# Nanobody edits against a DUF4258 domain-containing protein

Target sequence: MPRLTKHSITRLEQRCGVSKKNAPTVAKRAFKRGITHAETHGNLHRFLDTLYLSQKKGTNMRIYGNAVYVFKEDVLITVINIPKNLMEDVKELKKMKGIS

Starting nanobody, numbered sequentially along the chain: QVQLVESGGGLVQAGGSLRLSCAASRSLLEFLQIGWYRQAPGKQRELVADITILGYLNYADSVKGRFTIARDNAKNTAYLQMNSLKPEDTAVYYCNAEDLKNLGEDLWGQGTQVTVSS

All structures and binding effects here are computed predictions, not laboratory measurements.

## CDR3 and the target's H7, R11 and R15

Trial 1 changes E to P at position 98 and D to G at position 106. Binder E98 forms salt bridges with target R11 and R15 and a hydrogen bond to T78, while binder D106 pairs with R11 and rests on H7. Predicted binding is down against the starting design, which remains the parent. The model cannot place this variant reliably, but removing both acids probably leaves the arginines without partners.

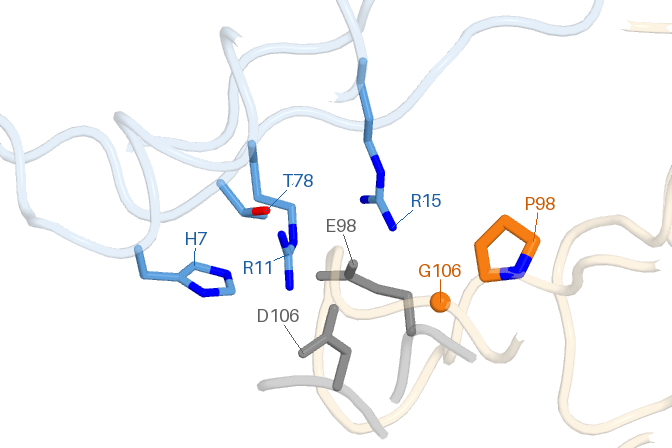
E98P and D106G near target H7, R11 and R15, with old side chains gray, new ones orange and target residues blue. Only one of the repeated predictions is pictured each time, with dashes for its possible hydrogen bonds; the discussion ignores those that don't recur across predictions.

Trial 2 changes L to I at position 103 and G to Q at position 104. Binder L103 lies against target Q55, V70 and I80, its backbone hydrogen-bonded to Q55; G104 only grazes the target. In this variant the modelled interaction is weakened, and both edits are dropped. The pose is too uncertain to explain why.

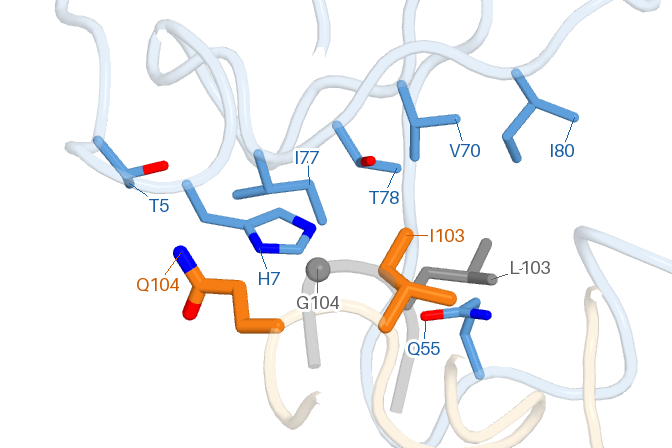
L103I and G104Q near target H7, Q55, V70 and I80.

## CDR2 and the surface around target F47

Trial 3 changes T to M at position 52 and I to L at position 53. Binder T52 touches target F47, and I53 just brushes T50. The result is a far better predicted binder, which becomes the parent. M52 reaches target P83, L53 settles against F47, T50 and L51, and binder Y56 gains contact with F47. Fuller burial of this largely nonpolar patch is the likely reason, though neither edit is isolated.

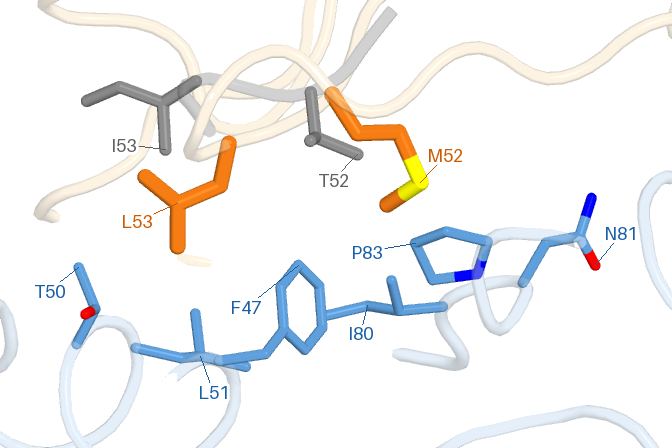
T52M and I53L near target F47, T50, L51 and P83.

Trial 4 changes Y to N at position 56 and D to G at position 106. Binder Y56 spans target F47, P83, N85 and L86, and D106 still contacts H7 and R11. This binder is predicted to engage the target far less tightly than the parent, which stays. N56 keeps only P83, and G106 has no salt bridge. Losing either the ring's broad coverage or the charge could be responsible.

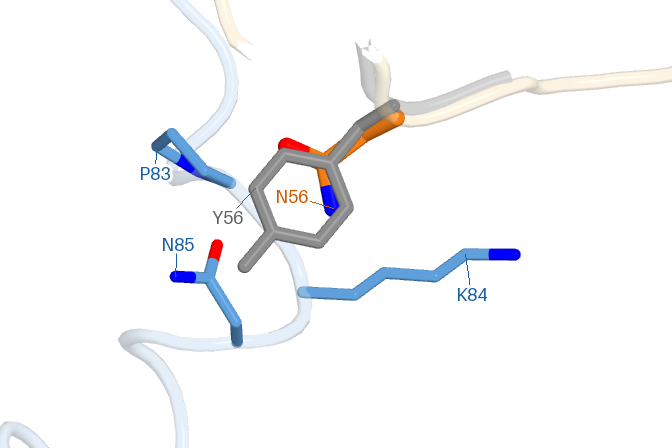
Y56N near target P83, K84 and N85, with the old binder laid onto the new pose.

Trial 5 changes M to W at position 52, where the methionine rests on target P83. The edit hurts computed binding badly and is discarded. W52 contacts target R15 and I80 instead, suggesting that the rigid indole cannot fit where the flexible methionine does.

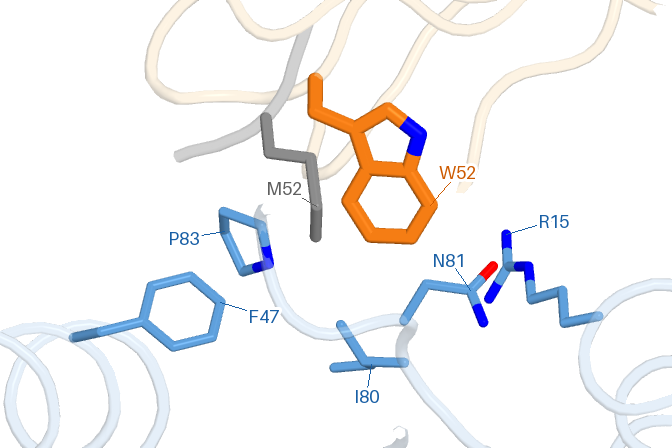
M52W near target R15, F47, I80 and P83.

Trial 6 changes L to I at position 53 and N to D at position 102. Binder L53 covers target F47, T50 and L51, while N102 hardly meets Q55. Predicted affinity holds about steady, and the parent is kept. I53 covers the same residues and D102 stays peripheral. Either isomer appears to suit position 53, which hints that M52 mattered more in trial 3.

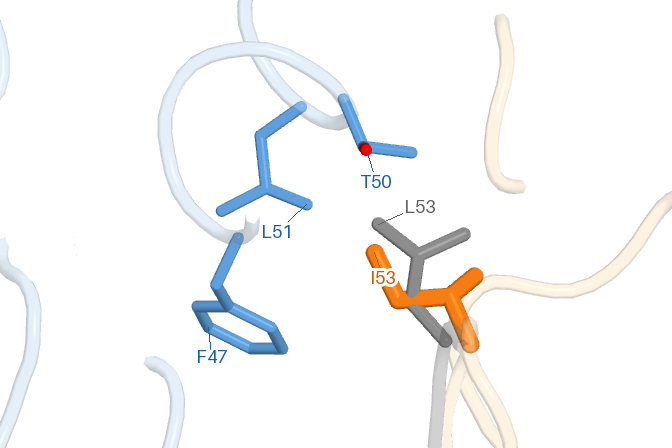
L53I near target F47, T50 and L51.

## CDR3 and its flanking contacts

Trial 7 changes G to A at position 104, where the glycine skims target H7, I77 and T78. Predicted binding is up, and this variant becomes the parent. A104 sits against H7 and hydrogen-bonds to it through the backbone. The methyl group probably adds contact and steadies the loop. The gain comes even though binder framework residues Y37 and Q44 lose hydrogen bonds to target R15 and E13.

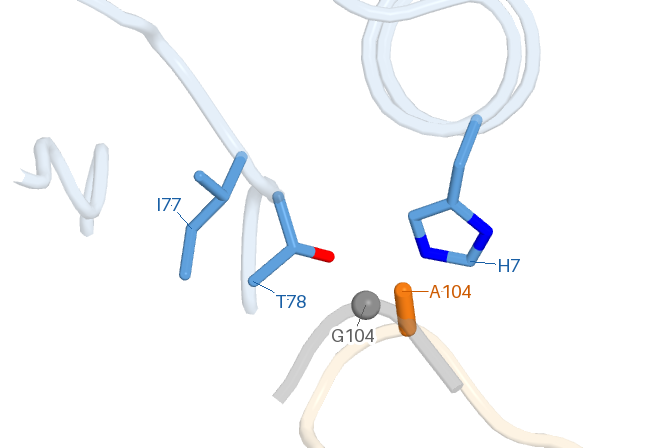
G104A near target H7, I77 and T78.

Trial 8 changes E to R at position 98 and K to S at position 101. Binder E98 bridges target R11 and R15; K101 lightly touches S54 and Q55. The modelled interaction is greatly weakened, so the parent stands. R98 hydrogen-bonds to target T78 and the V79 backbone but brings positive charge beside both arginines. Repulsion is plausible, although S101 may also contribute.

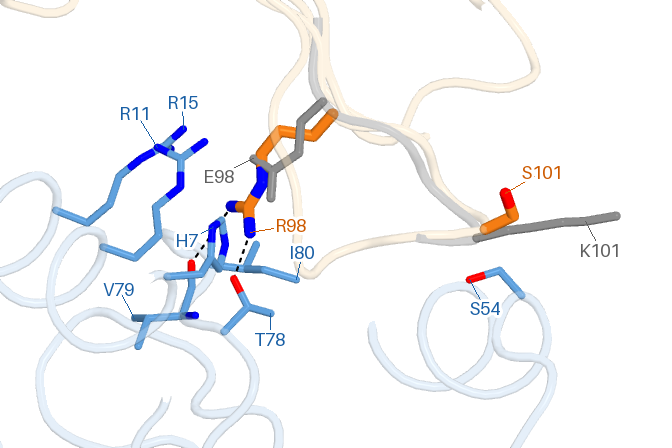
E98R and K101S near target R11, R15, S54, T78 and V79.

Trial 9 changes Y to N at position 56 and L to F at position 103. Binder Y56 covers target F47, P83, N85 and L86, and L103 nestles among L51, Q55, T78 and I80. The pair gives a much worse predicted binder and is not kept. No dependable pose emerges, so the loss cannot be traced to particular contacts.

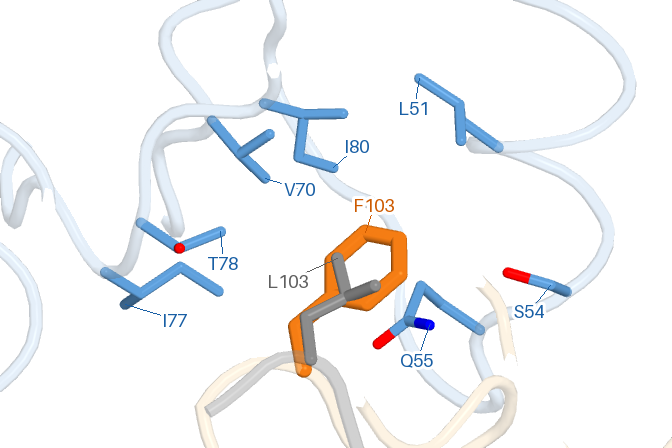
L103F near target L51, Q55, T78 and I80.

Trial 10 changes E to L at position 98, the acid paired with target R11 and R15. This binder is expected to engage the target far less tightly than the parent and is set aside. L98 only grazes R15. With no accompanying edit, this is good evidence that the position needs its negative charge.

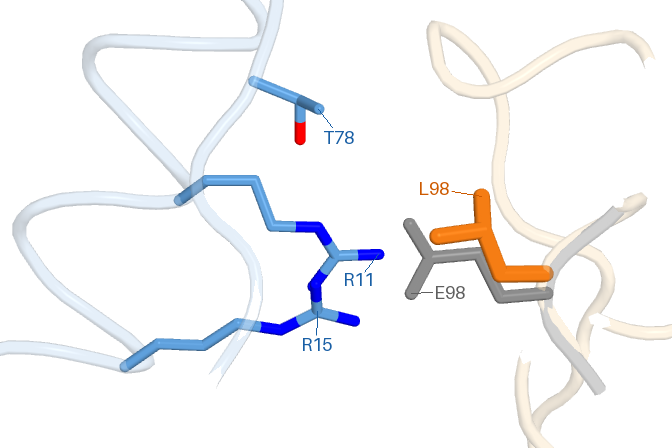
E98L near target R11, R15 and T78.

## The loops around target L51, S54 and I80

Trial 11 changes L to W at position 53 and K to S at position 101. Binder L53 lies on target F47, T50 and L51, and K101 brushes S54 and Q55. Together the edits sharply hurt computed binding and are dropped. W53 keeps the same partners, but binder N58 and D61 lose their bonds to target K84, and A104 no longer packs against H7. The larger ring may displace the binder, or S101 may be responsible.

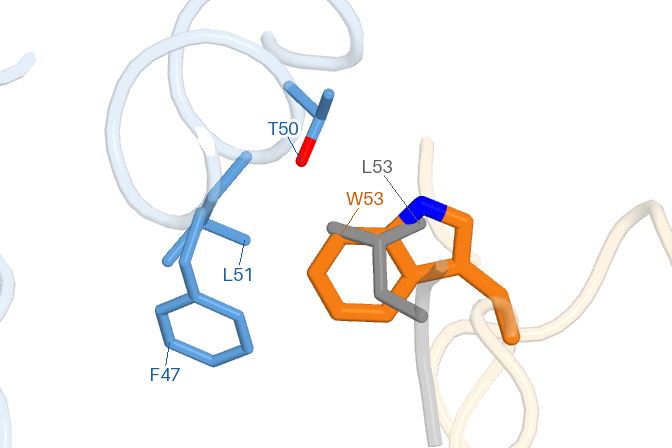
L53W near target F47, T50 and L51.

Trial 12 changes L to Y at position 32, a CDR1 residue touching target I80. Predicted affinity falls steeply, and the parent is unchanged. Y32 adds contact with target L51, but binder L103 loses that contact and binder L100 loses its hold on target S54 and Q55. The ring probably crowds CDR3.

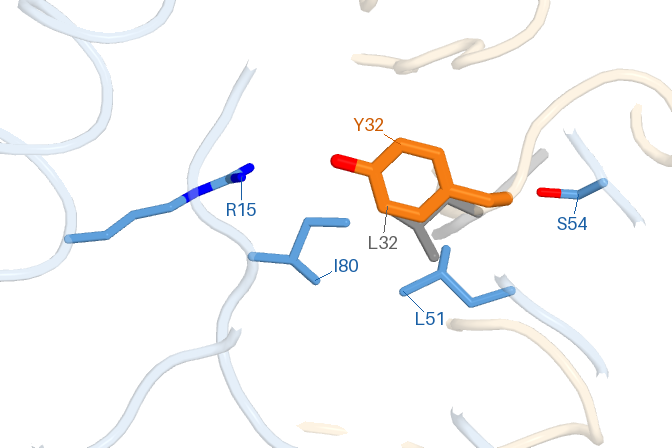
L32Y near target L51, S54 and I80.

Trial 13 changes M to S at position 52 and L to T at position 53, whose side chains together cover target P83, F47, T50 and L51. Predicted binding is far down, and neither edit is kept. Neither new residue holds a steady contact, the pose shifts, and binder Y56 leaves target F47, N85 and L86. Small polar side chains seem unable to anchor CDR2 on this patch.

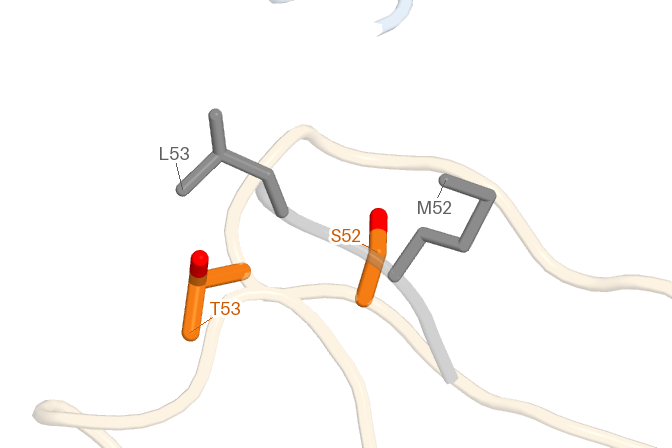
M52S and L53T, with the old binder laid onto the new pose and no target residue close enough to draw.

Trial 14 changes only K to S at position 101, where the lysine makes glancing contact with target S54 and Q55. The modelled interaction is much weakened, and K101 stays. S101 has no lasting target contact, binder A104 stops packing against target H7, and the L103 backbone bonds to H7. These small changes do not explain so large a loss; the lysine may support the loop's shape. This edit alone could account for trials 8 and 11.

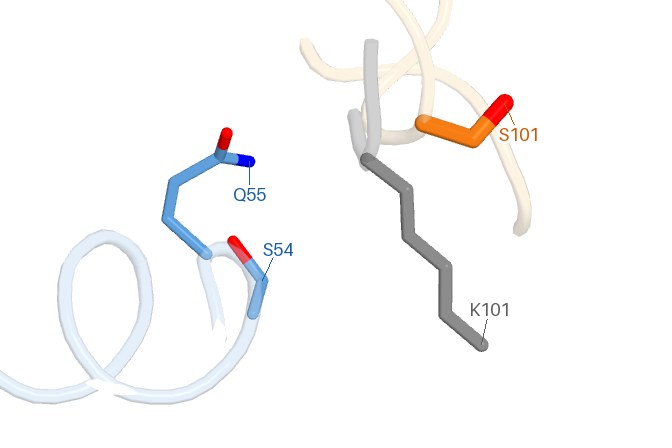
K101S near target S54 and Q55.

Trial 15 changes Y to L at position 56 and L to F at position 103. Binder Y56 reaches target F47, P83, N85 and L86, while L103 contacts L51, Q55, T78 and I80. The prediction is a far worse binder, so the parent remains. L56 gives up N85 and L86. F103 adds V70 and a backbone hydrogen bond to Q55, but binder L53 loses target F47 and L51. Reduced coverage by CDR2 may explain the loss, with neither edit isolated.

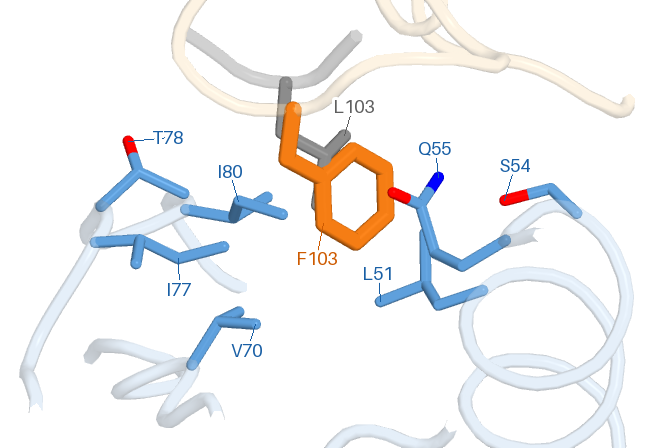
L103F near target L51, Q55, V70, T78 and I80.

## Contacts at target H7, R11 and I80

Trial 16 changes A to Q at position 104 and D to E at position 106. Binder A104 packs against target H7 and bonds to it through the backbone, and D106 pairs with R11. This binder is predicted to engage the target more tightly than the parent and replaces it. Q104 still lies on H7, without the hydrogen bond, and E106 keeps the salt bridge. Longer side chains may reach these partners more comfortably, but the contacts do not settle it.

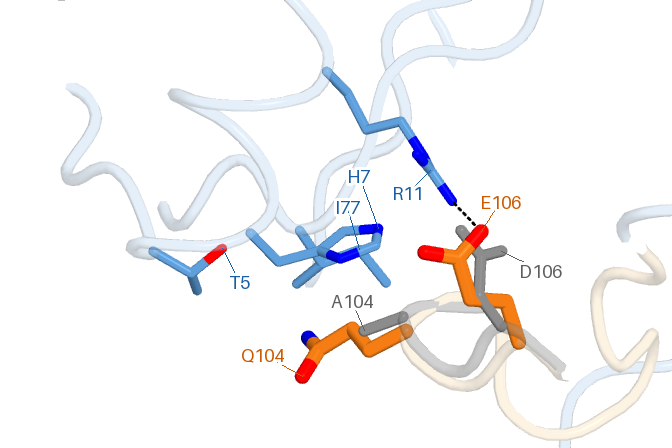
A104Q and D106E near target H7 and R11.

Trial 17 changes L to F at position 32 and Q to A at position 104. Binder L32 touches target I80, and Q104 rests on H7. The pair hurts computed binding severely and is dropped. A104 keeps the H7 contact, but F32 finds no stable partner and binder L103 loses target I80. Given trial 12, the ring is the likelier cause, though the return to alanine may contribute.

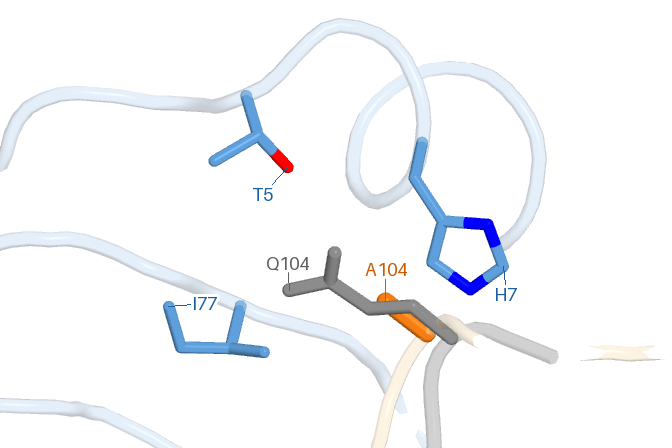
Q104A near target T5, H7 and I77.

## What the target wants

The best design comes from trial 16 and carries T to M at position 52, I to L at position 53, G to Q at position 104 and D to E at position 106. It is predicted to bind far better than the start, with a confidently modelled interface.

Final sequence: QVQLVESGGGLVQAGGSLRLSCAASRSLLEFLQIGWYRQAPGKQRELVADIMLLGYLNYADSVKGRFTIARDNAKNTAYLQMNSLKPEDTAVYYCNAEDLKNLQEELWGQGTQVTVSS

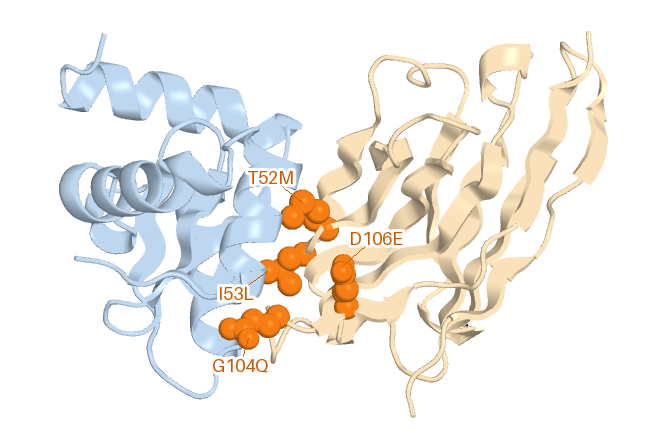
The final complex, with the target pale blue, the binder pale orange and side chains that differ from the start as orange spheres.

The predictions favor nonpolar coverage of target F47, T50, L51 and P83, using methionine at binder position 52, leucine or isoleucine at 53 and tyrosine at 56. Leucines at binder positions 32 and 103 suit the surface around target I80, although 103 is never edited alone. Target R11 and R15 call for acids, most clearly binder E98, supported by E106. Against target H7, binder position 104 favors alanine over glycine, and glutamine does well alongside E106. Binder K101 is worth keeping despite its sparse contacts.

The predictions argue against aromatic rings at binder position 32, tryptophan at 52, small polar residues at 52 and 53 together, and removing the negative charge at 98.